Interviewer: This site on the chemotaxis protein CheW from Zooshikella mixes acidic, basic and hydrophobic side chains with exposed backbone. How does an antibody Fv match such a patchwork?

The target is: MDKQYLCFHLNGEYFVHSVSSIREVMPYLEPTPVPGSPDIVEGVLNIRGNVVSIISAQKLFNLNKSQTSVDSCIIIFDSQSDLYGLSVDAVDEIVTFNQSKMHVSEAENDLSKSPFIRGTVKHSKGLLIIVDFMNLLVIEQNTLRGG

The starting Fv is: VH: EVQLVQSGAEVKKPGASVKVSCKASGYIFTVYAIYWVRQAPGQGLEWIGEIFPLKGKTNFNEKFKSRATLTVDTSTSTAYLELSSLRSEDTAVYYCARGTLLDYWGQGTLVTVSS VL: DIQMTQSPSSLSASVGDRVTITCKASQNIYNELAWFQQKPGKAPKGLIYSASTLQSGVPSRFSGSGSGTDFTLTISSLQPEDFATYYCQQHYSSSLTFGQGTKVEIK

Backbone model:
Amino acid sequence: MDKQYLCFHLNGEYFVHSVSSIREVMPYLEPTPVPGSPDIVEGVLNIRGNVVSIISAQKLFNLNKSQTSVDSCIIIFDSQSDLYGLSVDAVDEIVTFNQSKMHVSEAENDLSKSPFIRGTVKHSKGLLIIVDFMNLLVIEQNTLRGG
Amino acid sequence: EVQLVQSGAEVKKPGASVKVSCKASGYIFTVYAIYWVRQAPGQGLEWIGEIFPLKGKTNFNEKFKSRATLTVDTSTSTAYLELSSLRSEDTAVYYCARGTLLDYWGQGTLVTVSS
Amino acid sequence: DIQMTQSPSSLSASVGDRVTITCKASQNIYNELAWFQQKPGKAPKGLIYSASTLQSGVPSRFSGSGSGTDFTLTISSLQPEDFATYYCQQHYSSSLTFGQGTKVEIK
């Protein structure tokens, strides 16, 4: 069964995430820093009455931070009871593919060490890195609340 | 270049319905909300509602919830506002705008409701 | 709903004047306030969001300040093209509301 994924990029690499947990994309807004928060957390935003933590995708994957640009975006995820945001370099397109065409990551790849990487898929723009950020909510809750 | 181009002016009788279109270009239509705002002659701005095209979720100003319908056609990158049971006080310019910050606006569509 | 009240309803000023427009929210909206400019027959144009952040391409003579319930839009040196109606808008609650507008007229 074909599924839709939102394509975004970080440091020139293309990433895709299932649209099923995405609420919306918005232009980048500077989050308010929260003292004592983990390094991956840029801060919080109030979005229509909801306090939303904004996580840097670049820092999450230990990438070199690029400067914020006019193309920078925040992807808002809706996870059952909480909203959180992921800042990315740009949002690209919606792509559709069957999960059976995914090449499952092996433990030996640098990206495969991340708990969020699920695999890769070939695309006309190159290799797309498939991610699932549902584990991010568990890590965020343990890190932010326990931290 | 981000553009929102709306359909032309409409003249309607009380009790009728109107459907205003908003065609978007220059960005990924499905991942930005489309807001609808109206302005009666000589009056201020009034939020009607918004639609999130990716999943079709809508939110409405309670004033319009029973009479307004928001839809999208993702194949044409077009959003629609339908307002039913029109009254003379619905005479206004109707705008679509993109995203939480309302950073890009359509040119507006004048809807005149008169007997 | 959060009521947004602007003052004054209208004002007249000369080119070069410093103009201030105030906006008061009926409850705390933190910094979740935007300012829009609208010229006759045109759609509104965003000037400022999050109380003080200028939109791209907006001249630096425009500035915003305030938090909580009291906000101000300032035009440091009024230009002929600034003749317009200005609206504040809160983007804090789930129900968006606008101020009633302030008309700025050139003397």

Designer: It has to cover greasy surface while finding partners for the polar groups it buries. All structures and binding verdicts here are computed, with nothing measured. H: and L: mark the binder's heavy and light chains, and unprefixed residues are the target's. Numbering runs sequentially along each chain.

Interviewer: Suppose we introduce H:I28R. What happens to binding?

Designer: It is predicted to weaken. In CDR-H1, H:I28 rests against D92 and E93. Arginine looks a natural partner for those acids, but the variant has no reliable pose to explain the loss. The start remains the running best.

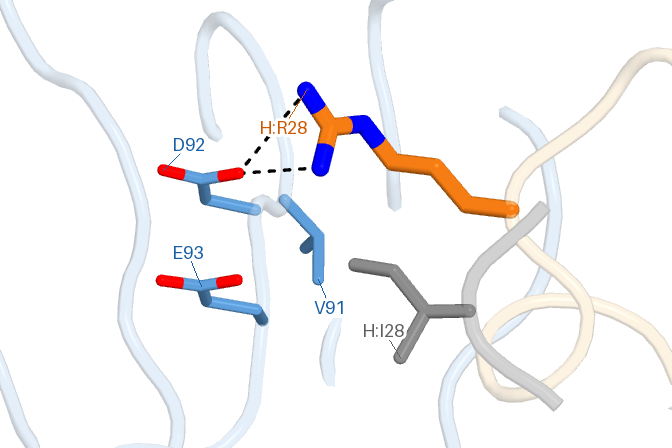
H:I28R beside V91, D92 and E93, with the old side chain gray, the new one orange and target residues blue. In every panel, a dashed line is a polar contact in that particular model; the text goes by what most predictions agree on, which may be fewer bonds.

Interviewer: Does H:V31I enhance affinity over the running best?

Designer: No, predicted affinity is comparable. Both residues touch V25 and share a backbone hydrogen bond with it. Isoleucine's extra carbon also reaches L6, to no evident benefit, so valine stays.

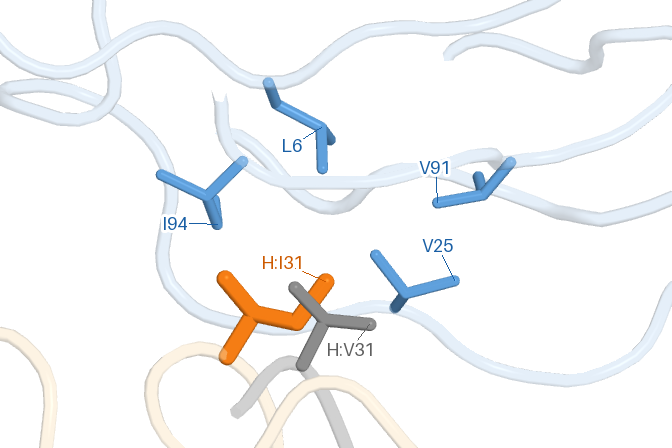
H:V31I with target residues L6, V25, V91 and I94.

Interviewer: Is L:Y92S expected to increase affinity?

Designer: Yes, an increase is expected. This CDR-L3 tyrosine lies against N46, whereas serine hydrogen-bonds to it through both side chain and backbone, keeping the backbone bond to G49. A small polar partner plausibly suits that amide better than a ring. The mutation is kept.

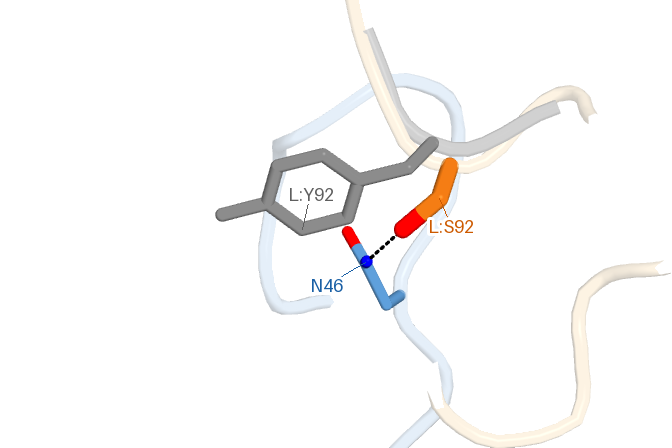
L:Y92S beside target residue N46.

Interviewer: What's the verdict on H:I28L/H:K55Y?

Designer: Unfavourable, with much weaker predicted binding. Beforehand, H:I28 contacts D92 and E93, and H:K55 in CDR-H2 hydrogen-bonds to the S20 backbone. The variant cannot be placed reliably, and neither mutation can be singled out. Both are dropped.

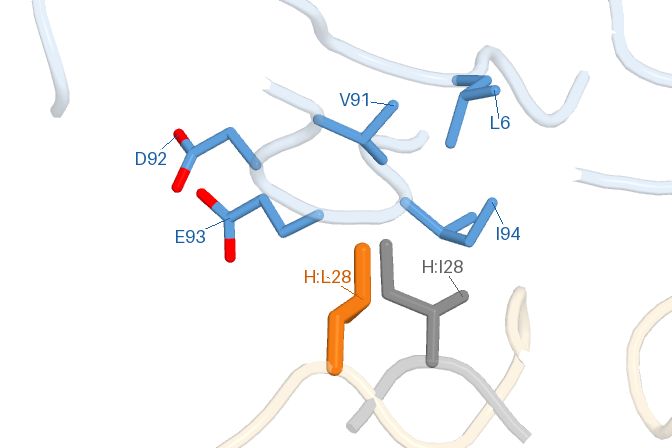
H:I28L with target residues L6 and V91 through I94.

Interviewer: Does H:D103E/L:S93Y hold the target more tightly?

Designer: Yes, by prediction. In CDR-H3, H:D103 has no steady contact, while the longer glutamate grazes P27. L:Y93 keeps serine's backbone hydrogen bond to R48. Bonds from H:Y35 to R48 and from the L:S92 side chain to N46 disappear, so the contacts don't explain the gain. Both mutations carry forward.

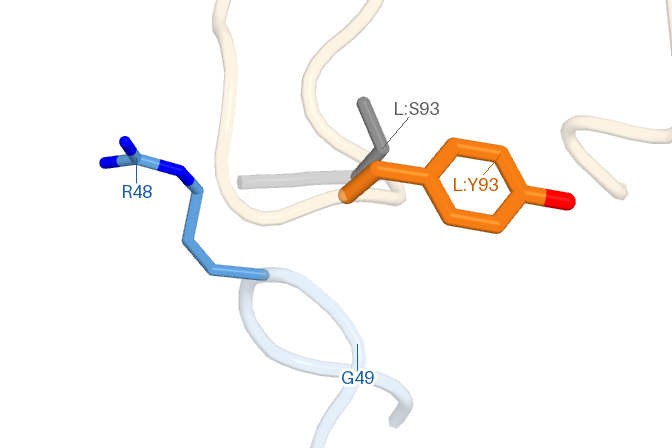
L:S93Y beside target residues R48 and G49.

Interviewer: What would happen with H:E103D/L:Y30N?

Designer: Modelled binding weakens sharply. The original contacts are faint, H:E103 with P27 and L:Y30, in CDR-L1, with N46. With no trustworthy pose for the variant, the cause is unclear. The running best stands.

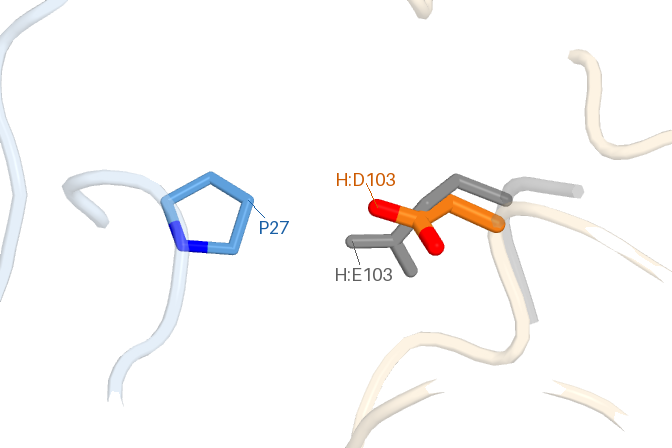
H:E103D beside target residue P27.

Interviewer: Does H:E103W/L:S94G show enhanced affinity?

Designer: No, predicted affinity is greatly diminished, and the pair is discarded. H:E103 skims P27, and the L:S94 backbone hydrogen-bonds to R48. Tryptophan might crowd the interface, or glycine might loosen CDR-L3, but the new pose is too uncertain to tell.

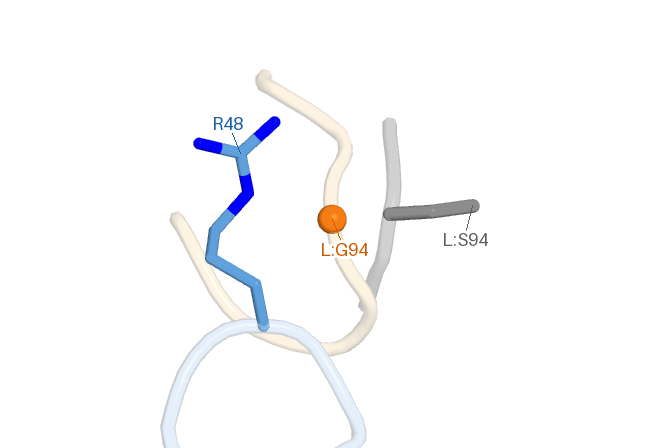
L:S94G near R48, with the variant laid onto the earlier design's pose.

Interviewer: Should we expect higher affinity from H:I28L/H:T30N/H:K55Y/L:Y30N?

Designer: Yes, a rise is expected, and all four are kept. H:L28 covers E93 and I94 as isoleucine does, and H:N30 meets I94 more fully than threonine. H:Y55 trades lysine's S20 contacts for packing against R23 and a hydrogen bond to D78. L:N30 gives up a faint touch on N46, while L:S92 regains its bond there.

Three of these mutations also appear in designs that fare far worse, so their effect seems to depend on the surrounding sequence. None can take the credit alone.

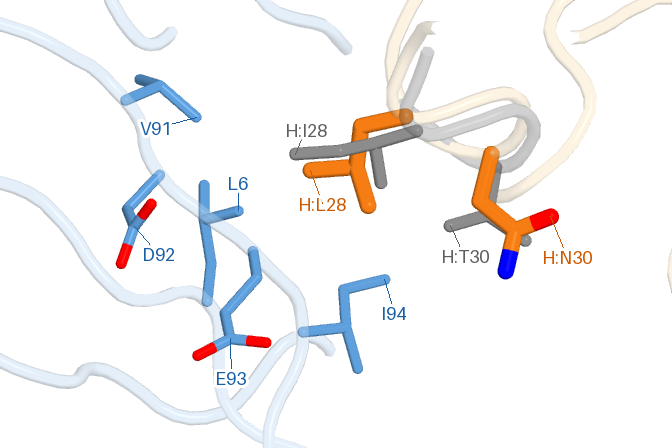
H:I28L/H:T30N with target residues L6 and V91 through I94.

Interviewer: What's the verdict on H:E50T/L:S94D?

Designer: Strongly unfavourable for predicted binding, so neither stays. Both original residues hold R48, H:E50 in CDR-H2 by a salt bridge and L:S94 through its backbone. Perhaps the new aspartate cannot replace the lost glutamate, though no dependable pose emerges to show it.

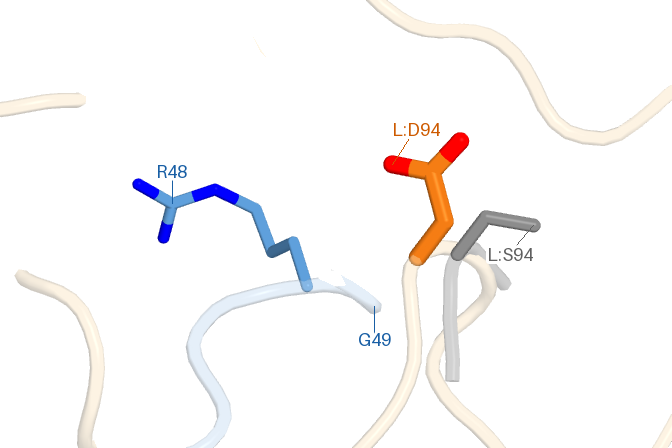
L:S94D beside target residues R48 and G49.

Interviewer: Does H:A33R/L:E32G grip more tightly?

Designer: Yes, the modelled grip tightens. H:A33 hardly reaches E24, whereas arginine forms a salt bridge with it, lies along R23 and E24, and hydrogen-bonds to the R23 backbone. That may outweigh sitting near R23's positive charge. L:G32 gives up glutamate's hydrogen bond and most of its packing with N46.

Elsewhere, H:Y32 settles against M26 and H:E103 against P27. H:Y55 leaves R23 and D78 and bonds to the V19 backbone, while H:L54 loses I22. The gain belongs to the pair, which becomes part of the running best.

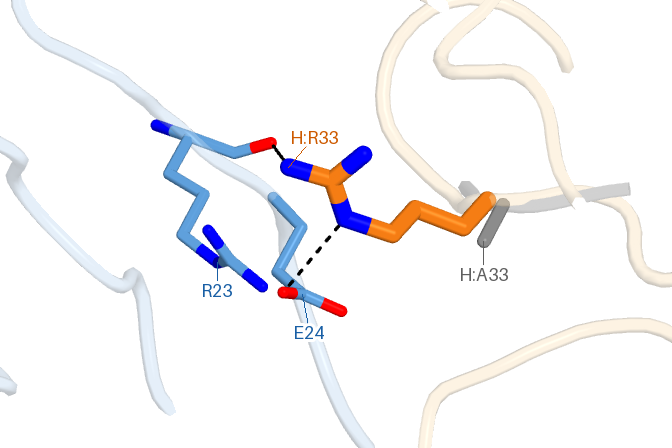
H:A33R beside target residues R23 and E24.

Interviewer: Suppose H:F52L goes in. What follows?

Designer: Binding is predicted to weaken. The CDR-H2 phenylalanine covers R23 and E24, which leucine only brushes. H:R33 loses its bond to the R23 backbone and H:L54 loses V19, although H:Y55 gains a bond to the I22 backbone. The broad ring probably fills this space better, and it stays.

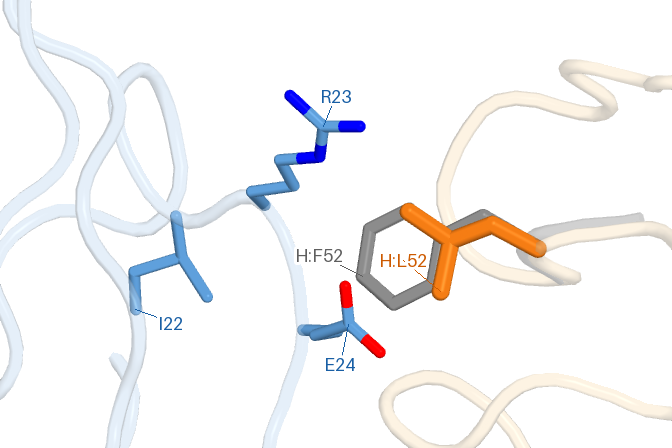
H:F52L with target residues I22, R23 and E24.

Interviewer: Is affinity enhanced in H:T100K/L:S94Q?

Designer: No, computed affinity falls steeply. In CDR-H3, H:T100 hydrogen-bonds to E24 and touches M26. The variant binds in a different pose, with H:K100 salt-bridged to E93 and L:Q94 lacking serine's backbone bond to R48 or any steady contact. The new charge pair apparently cannot make up for the old arrangement. Neither mutation is kept.

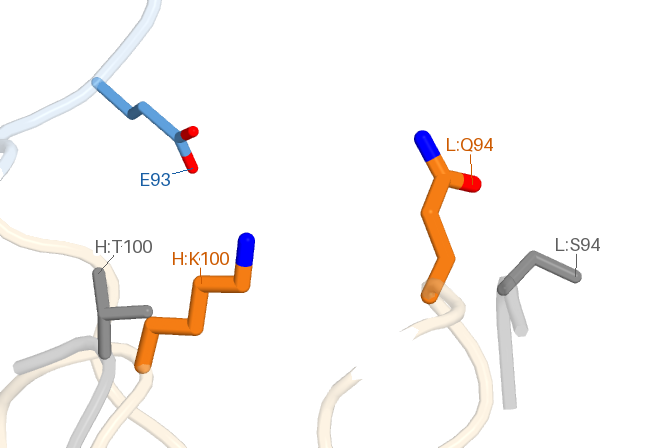
H:T100K/L:S94Q with target residue E93, the old binder laid onto the new pose.

Interviewer: Is H:V31L/L:G32Q expected to raise affinity?

Designer: No, a large decrease is expected. H:L31 keeps the V25 contacts and adds L6 and I94, L:Q32 meets N46 more fully than glycine, and H:Y55 bonds to the I22 backbone. But H:N30 loses I94, H:Y32 loses M26 and L:T53 loses the target's L29. Added bulk may displace these other contacts, so the smaller residues remain.

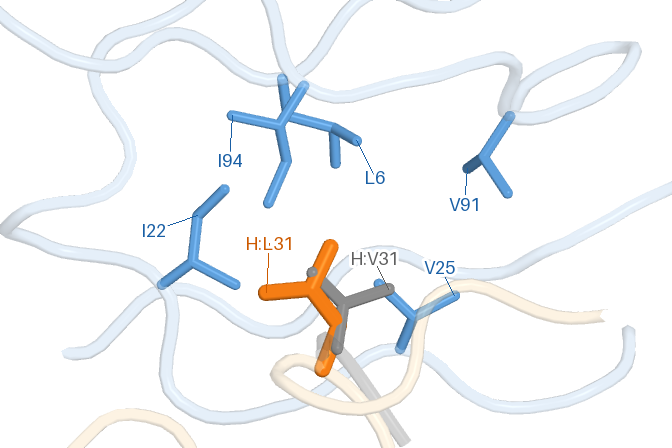
H:V31L with target residues L6, I22, V25, V91 and I94.

Interviewer: What's the verdict on H:L28I/H:V31I?

Designer: Unfavourable, with far weaker predicted binding. H:I28 spans V91 through I94, where leucine now rests only on E93, and H:I31 adds L6. Meanwhile H:Y32 loses M26 and H:R33 its bond to the R23 backbone, suggesting that CDR-H1 shifts. H:V31I alone is neutral in the starting design, but that doesn't isolate either mutation here. Both are set aside.

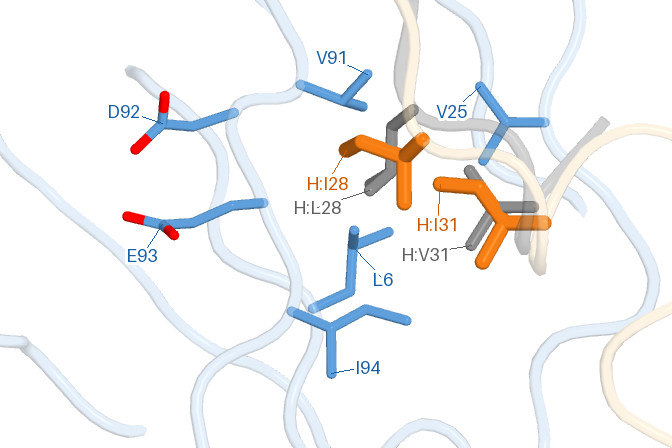
H:L28I/H:V31I with target residues L6, V25 and V91 through I94.

Interviewer: Does H:E50N/L:L96E hold on more tightly?

Designer: No, its predicted grip loosens. The salt bridge to R48 moves from H:E50 to L:E96, replacing leucine's packing, and H:N50 makes no steady contact. H:Y35 gains a bond to R48, but H:R33 now sits near that like charge and loses the R23 backbone. H:T100 also loses M26, and L:H91 its bond to the N46 backbone. Where the acid sits seems to matter, and the pair is not adopted.

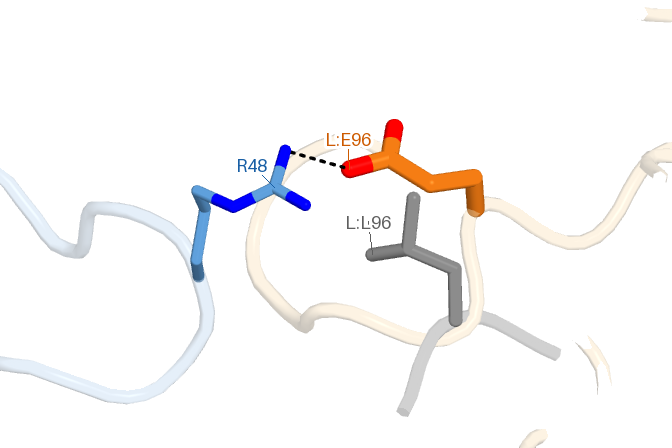
L:L96E beside target residue R48.

Interviewer: Which design is best overall?

Designer: The one carrying H:I28L/H:T30N/H:A33R/H:K55Y/H:D103E and L:Y30N/L:E32G/L:Y92S/L:S93Y. It is predicted to bind far better than the start, with a confidently modelled interface.

Its sequence is: VH: EVQLVQSGAEVKKPGASVKVSCKASGYLFNVYRIYWVRQAPGQGLEWIGEIFPLYGKTNFNEKFKSRATLTVDTSTSTAYLELSSLRSEDTAVYYCARGTLLEYWGQGTLVTVSS VL: DIQMTQSPSSLSASVGDRVTITCKASQNINNGLAWFQQKPGKAPKGLIYSASTLQSGVPSRFSGSGSGTDFTLTISSLQPEDFATYYCQQHSYSSLTFGQGTKVEIK

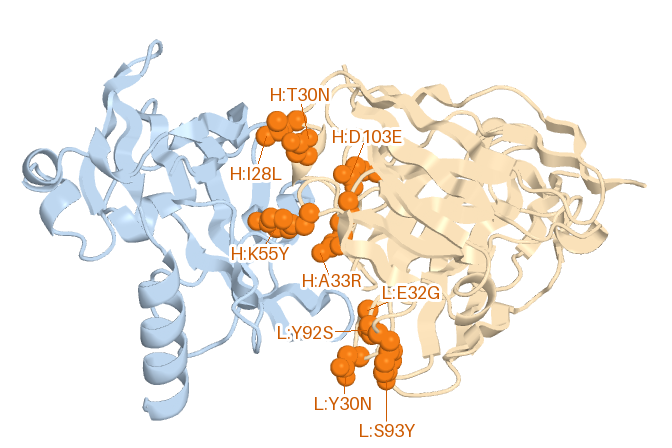
The whole final complex, with the target pale blue, the binder pale orange and side chains that differ from the start as orange spheres.

Interviewer: So what does this target want from a binder?

Designer: Along R23 to M26, the predictions favour an aromatic ring at H:F52, a long basic side chain at H:R33 and a small hydroxyl at H:T100, all meeting E24. Compact H:V31 pairs with the V25 backbone, and H:Y32 covers M26. On the flanks, H:L28 and H:N30 meet E93 and I94, H:L54 and H:Y55 meet V19 and S20, and hydrophobic H:L101 covers P27 and L29.

Around R48, they favour an acid at H:E50, nonpolar packing from L:L96 and backbone hydrogen bonds from CDR-L3, with small, polar L:S92 beside N46.

They disfavour arginine at H:28, leucine at H:52, and the combinations that move or remove the acid facing R48, replace L:S94 or enlarge H:V31. Most of these preferences come from grouped mutations, so they are tentative for any one residue. An extra contact is a poor guide to predicted binding when established contacts elsewhere give way.